# Fitting a nanobody to an aromatic site on a Shewanella antitoxin domain

How do you cover a patch of aromatic rings when a positive charge sits among them? That was the problem posed by a Shewanella protein annotated as an antitoxin Xre/MbcA/ParS-like toxin-binding domain-containing protein. Its largely helical site mixed tryptophans, tyrosines and a phenylalanine with small alanines, a lysine and a glutamine. A binder had to bury the greasy surfaces without stranding the polar groups.

The target sequence, possibly one domain of the protein: MSTAHTNYQELKNALKCFFSVEEQMYLIPILLSWAGNAEKAMFWFNHQKIPAFGGQTAKLVCENGNQTLFMEYIHSAELGGYA

The starting nanobody, 126 residues long: QVQLQESGGGLVQAGGSLTLSCAVSGLTFSTLSIGWFRQAPGKEREFVAAIRSRGGGTYYTDSVKGRFTISRDNAKNTVFLQMNSLKPEDTAVYYCAADFSKHELFLYNPGFYDYWGQGTQVTVSS

Computed backbone of the complex, before any changes:
């Protein structure tokens, strides 16, 4: 069983309730690259408080229906504008 | 395999300074991001400062900004934490931690780092 396949599927399972397949195809590789593996990416998504969202986690932002704002945040961070 | 060893801790009076060092063994120092964390008795390990492998960007928790400076010397495989204007509330065990090629969003939590030193005690007396 490949670690890469396991990492992708773990993130997909957690993210599919919030994001379309097209959004997942963008988001999952980026989060894996940034975090190093699915465990760290999921820890960030579930537990890391994000100042730009008033201390909400990514999970809470998405549970509150703000996936569009979250995707904009990720796009900005990909471009290197996020501090 | 990455190994980390902190040094430079000790007892210092409030207002004093210390320099902590984190020596990193292994072939990959230049690709590592290094963070400093601290843990006071009865508290969770908290983020203090980090320095990225790429670009050398530095990041600090608010309570140490202007007082602490993190730097790295790639030739010596060492990261330094210069701590000035120390306060009693800075008293803690200080740990260095490392992980490969991290994005800056993944610097601020102990859960993002796979490699840890054993810690060095810093005690600031009033």

All structures here were modelled, and their effects on binding were computed rather than measured. Numbering runs sequentially along each chain, with no antibody scheme applied.

At the start, CDR3 formed the interface. Binder H103, L105 and F106 gathered around target W34, while binder N109 and F112 lay against target F43. Binder D99 and D114 each made a salt bridge to target K40. We'll compare each mutant with the parent, meaning the best design up to that point.

## The target's W34 face and its surroundings

We begin with E104->V/L105->F, which was computed to be unfavorable. In the parent, binder E104 only grazed target A83, whereas binder L105 nestled against target W34 and Y73. The mutant could not be placed reliably, so we have no new contacts to read. A rigid phenyl ring may have fitted poorly where leucine sat, but the valine could equally have been responsible.

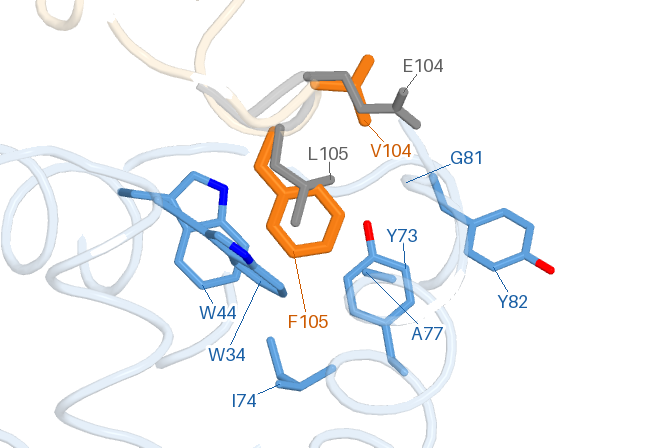
Binder substitutions E104->V/L105->F near target W34, Y73 and Y82, with old side chains in gray, new ones in orange and target residues in blue. Dashes in these pictures mark polar contacts in a single prediction; the text follows the consensus of the predictions, so the two can differ.

E104->P was computed to be about neutral. The glutamate's glancing touch on target A83 gave way to a proline resting against target Y82. Proline rings often sit well on aromatic faces, yet here the new contact brought no clear gain, and the parent stayed.

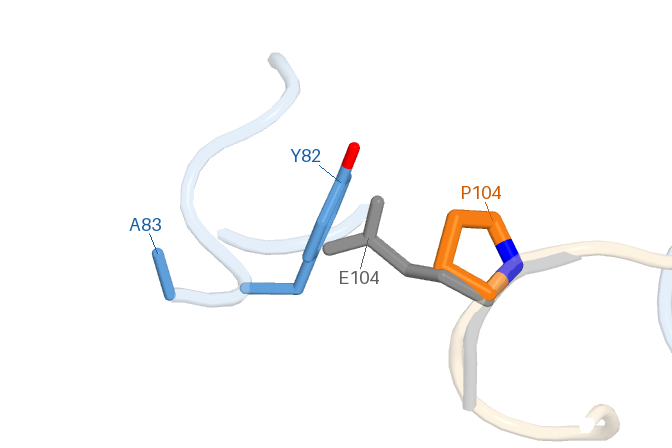
Binder E104->P beside target Y82 and A83.

For T31->R/D99->S, the computed effect was strongly unfavorable. Binder T31, in CDR1, had no regular partner on the target, while binder D99 had its salt bridge to target K40. No dependable binding arrangement emerged for the mutant. It had lost a negative charge and gained a positive one, which might matter opposite a lysine, but we can't divide the blame between the substitutions.

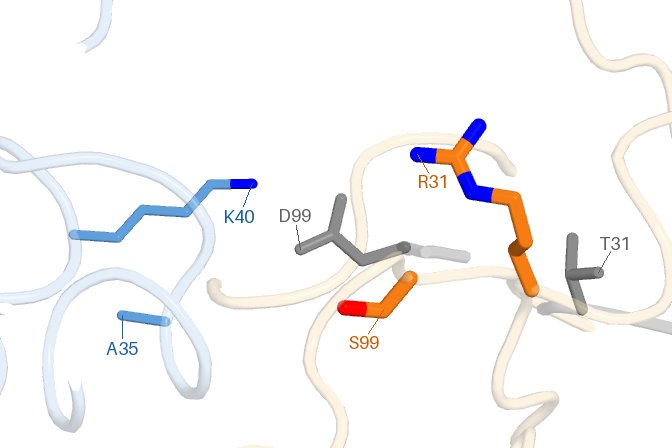
Binder T31->R/D99->S, shown with target A35 and K40.

Back at binder position 104, E104->W was also computed to be strongly unfavorable. The glutamate had hardly reached target A83, and with tryptophan the position of the whole nanobody became uncertain. So light a contact doesn't explain so large a loss. Perhaps the loop tolerated a compact proline but had no good way to house an indole.

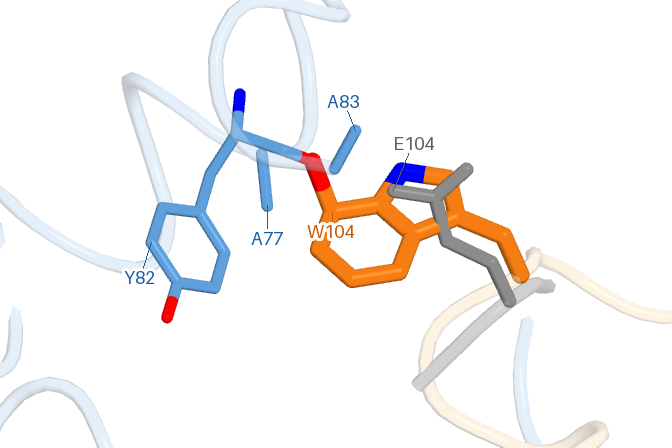
Binder E104->W near target A77, Y82 and A83.

One residue along, H103->W came out as highly unfavorable in the calculation. Binder H103 had done double duty, leaning on target W34 and hydrogen bonding to the backbone of target A77. With tryptophan there was no trustworthy model of the complex. A likely reading is that a larger ring could not keep both the snug fit and the hydrogen-bond geometry.

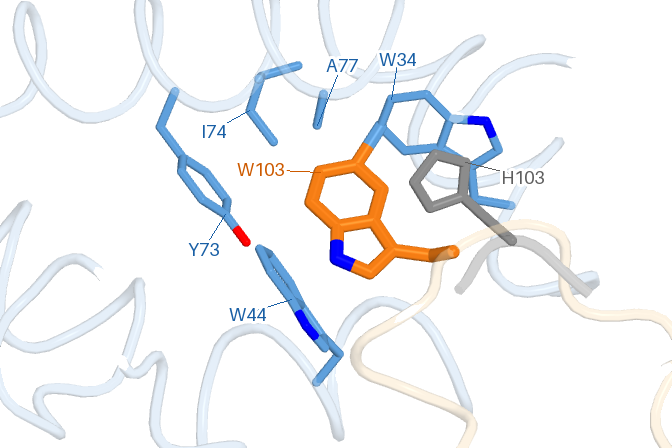
Binder H103->W among target W34, Y73 and A77.

## The outer CDRs and the region around target K40

In the binder's CDR1, I34->M was computed to make little difference. Neither isoleucine nor methionine kept any contact with the target. Elsewhere, binder N109 picked up a hydrogen bond to target Q48, but with no overall gain the substitution was not retained.

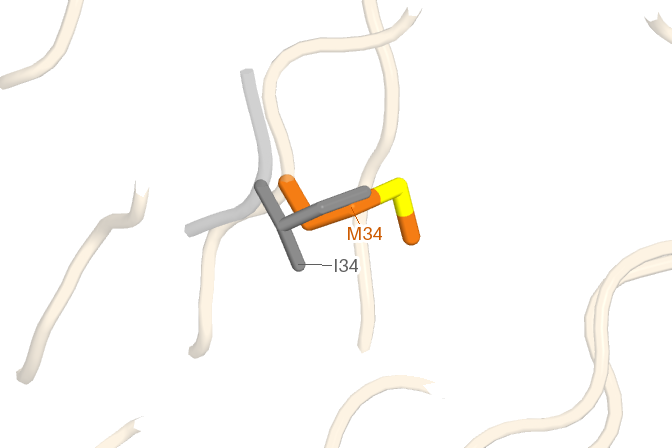
Binder I34->M, with no target residue close enough to be drawn.

The charge reversal D114->R was computed to be very unfavorable. Binder D114 had paired with target K40, and the arginine mutant had no well-defined position on the target. The natural inference is electrostatic: an attraction had been replaced by two positive groups facing each other.

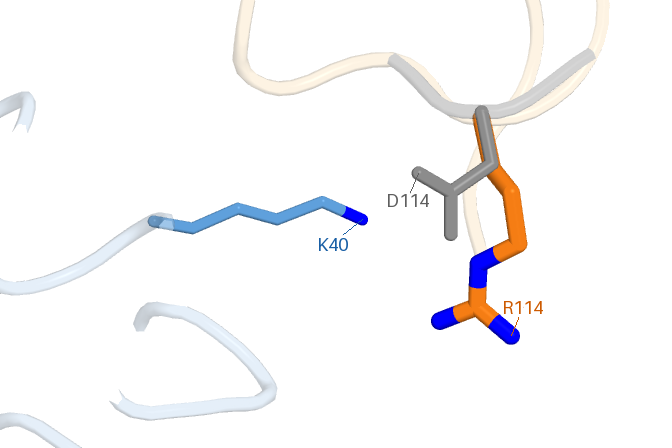
Binder D114->R opposite target K40, with the mutant laid onto the parent's pose.

Next came H103->Y/F112->Y, whose computed effect was again strongly unfavorable. In the parent, binder H103 engaged target W34 and the A77 backbone, and binder F112 lay against target F43, W44 and Q48. The mutant's contacts could not be established. Tyrosine at 103 may have shared tryptophan's problem of size, and the new hydroxyl at 112 may have lacked a partner. Either, or both, could account for the result.

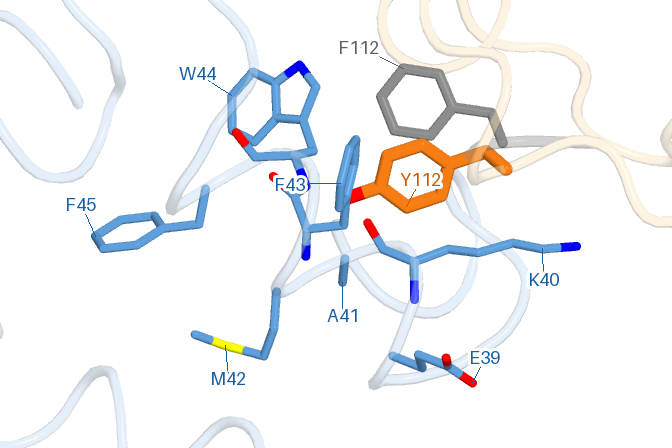
Binder F112->Y near target K40, F43 and W44, with the mutant laid onto the parent's pose.

R54->I/D99->T was computed to be favorable, and it became the new parent. Binder position 54, in CDR2, stayed clear of the target as either residue. At binder position 99, the salt bridge to target K40 became a hydrogen bond from threonine. The surroundings shifted too. Binder S101 now touched target A35 and hydrogen bonded to its backbone. Binder N109 left target F43 for a hydrogen bond with target Q48, and binder F112 lost its contact with that glutamine.

So a negative charge at 99 was dispensable, at least in this combination, and the loop may simply have seated better. We can't credit either substitution alone. Nor can we conclude that threonine beat serine, since each came with a different companion.

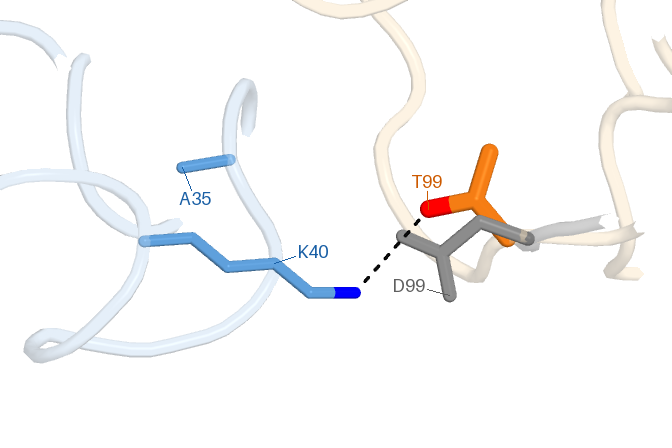
Binder D99->T beside target A35 and K40.

## The edge at target F43 and Q48

On this new parent, N109->D was computed to be unfavorable. Binder N109 had hydrogen bonded to target Q48, whereas the aspartate lost that bond and lay against target F43. The two side chains are nearly the same shape, but aspartate is charged and cannot donate a hydrogen bond. An aromatic ring was probably a poor neighbor for it, and the asparagine stayed.

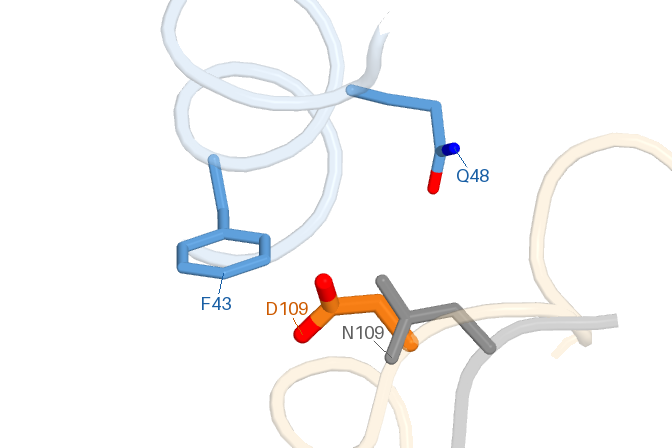
Binder N109->D near target F43 and Q48.

Nearby, G111->I was computed to be strongly favorable. Binder G111, having no side chain, had made no lasting contact, while isoleucine settled against target F43. It plausibly covered hydrophobic surface that had been left open, and replacing a flexible glycine may also have steadied CDR3. Because this was a single substitution, the credit was clear, and I111 joined the parent.

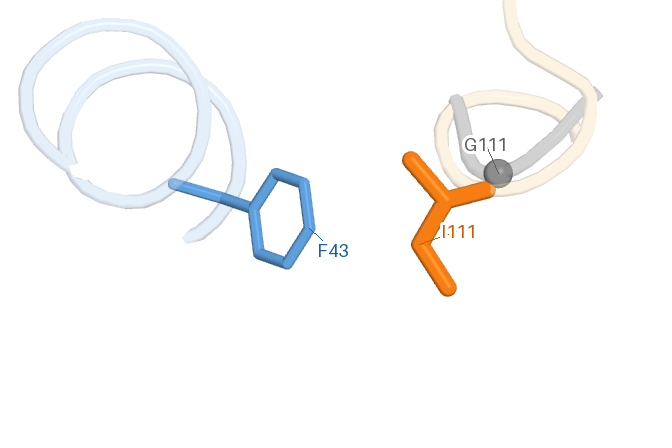
Binder G111->I next to target F43.

## CDR2 and the loop passing target A35, W34 and Y82

With I54, T99 and I111 in place, E104->P was tried again, and this time it was computed to be favorable. Binder E104 had no consistent contact in this parent, and the proline once more rested on target Y82. The same substitution, meeting the same partner, had been neutral earlier, so the contact alone doesn't explain the difference. Proline's restricted backbone may have paid off only once the rest of the loop was better seated. P104 was carried forward.

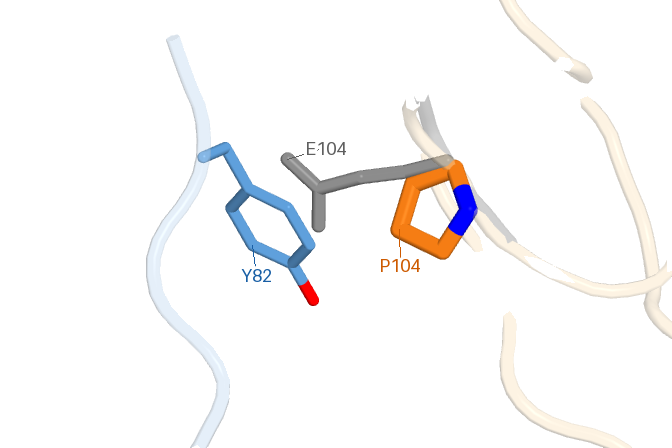
Binder E104->P alongside target Y82.

Over in CDR2, S53->V left the computed result essentially unchanged. Binder position 53 remained away from the target before and after. Binder F106 gained a contact with target A41, but that brought no clear benefit, and the serine was kept.

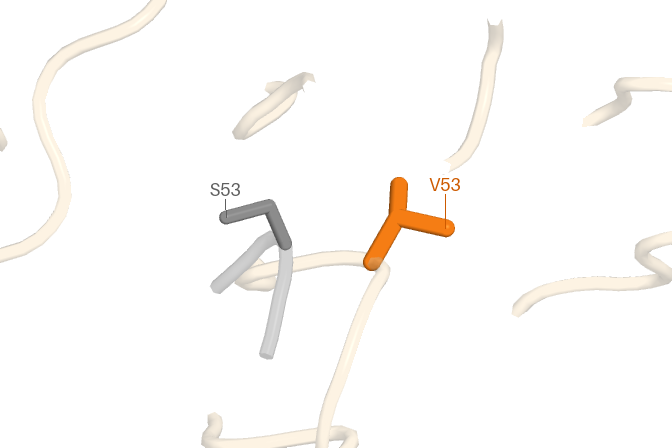
Binder S53->V, with no target residue within drawing distance.

S101->T added just a methyl group, yet it was computed to be strongly unfavorable. Binder S101 had sat against target A35 and hydrogen bonded to its backbone. Threonine still offered a hydroxyl, but the mutant gave no convincing complex. So near the target's main chain, there was probably too little room for a branched side chain.

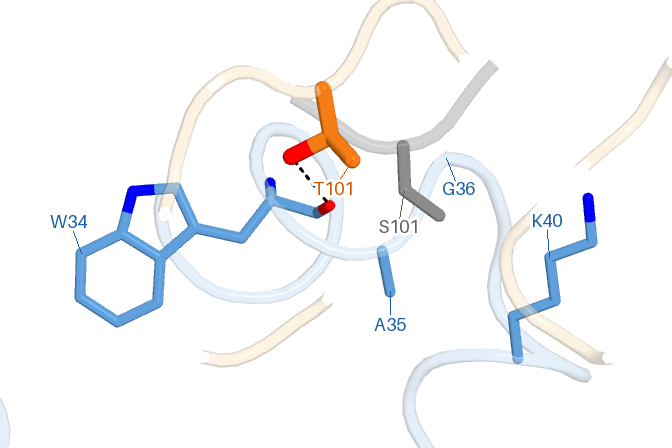
Binder S101->T near target W34, A35, G36 and K40.

The calculation found K102->Q/P104->V unfavorable, and the parent stood. Binder position 102 kept its backbone-to-backbone hydrogen bond with target W34, and valine at binder position 104 touched target Y82 as proline had. The contacts therefore don't explain the loss. It could have come from giving up proline's rigidity, the lysine's charge, or both.

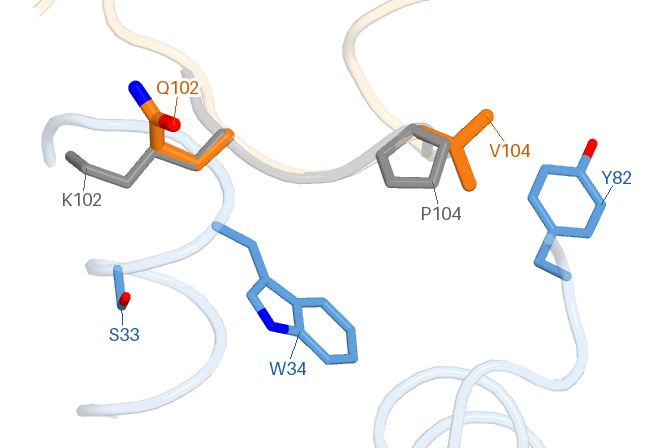
Binder K102->Q/P104->V near target S33, W34 and Y82.

F100->Y was computed to be roughly neutral. With either ring, binder position 100 only skimmed target A35, G36 and K40. The added hydroxyl apparently found nothing to gain or disturb, so the phenylalanine remained.

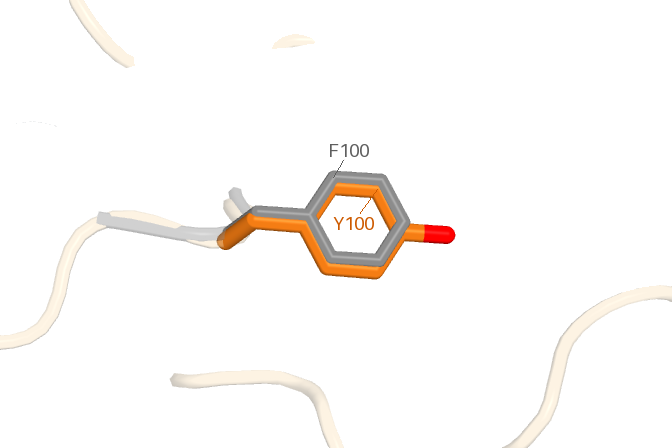
Binder F100->Y, with no target residue near enough to appear.

## The interface as a whole

The best design overall carried R54->I/D99->T/E104->P/G111->I. It was computed to be far more favorable than the starting nanobody, and its interface was predicted with confidence.

Its sequence: QVQLQESGGGLVQAGGSLTLSCAVSGLTFSTLSIGWFRQAPGKEREFVAAIRSIGGGTYYTDSVKGRFTISRDNAKNTVFLQMNSLKPEDTAVYYCAATFSKHPLFLYNPIFYDYWGQGTQVTVSS

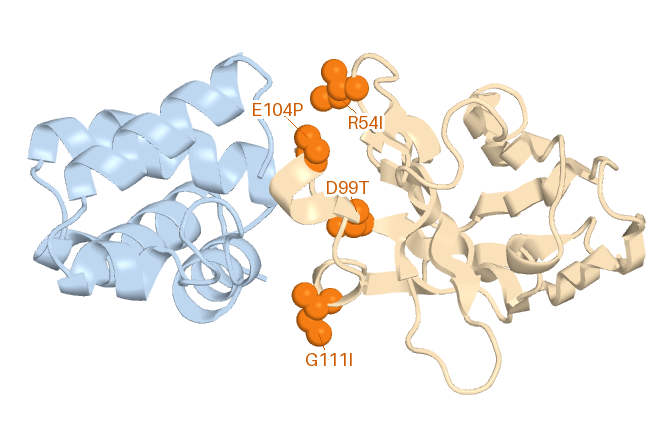
The whole final complex, with the target in pale blue, the binder in pale orange and the side chains that differ from the start as orange spheres.

What, then, does this target want? The predictions favored a CDR3 that covered its aromatic rings with closely fitted side chains. Binder L105 lay against target W34 and Y73, and binder F106 against target W34, A35 and W44. Binder F112 covered target K40, F43 and W44, and its backbone hydrogen bonded to the lysine. None of these was changed alone, so their case rests mainly on their contacts. The evidence was more direct for a branched hydrophobic residue at binder 111, against target F43, and for proline at binder 104, against target Y82, though the proline helped only in the later parent.

Between those patches, the predictions favored well-placed polar groups. Binder S101 and H103 reached the target backbone at A35 and A77, while the backbones of binder K102 and H103 paired with that of target W34. Target K40 was best served by an acidic residue at binder 114, with threonine sufficient at 99 in the company of I54. Target Q48 was better matched by a neutral amide at binder 109 than by a carboxylate.

The predictions argued against branching at binder 101, a larger ring at 103, tryptophan at 104, a negative charge at 109 and a positive one at 114. They favored adding hydrophobic bulk where a target ring had surface to spare, and keeping the side chains that approached the target's backbone compact.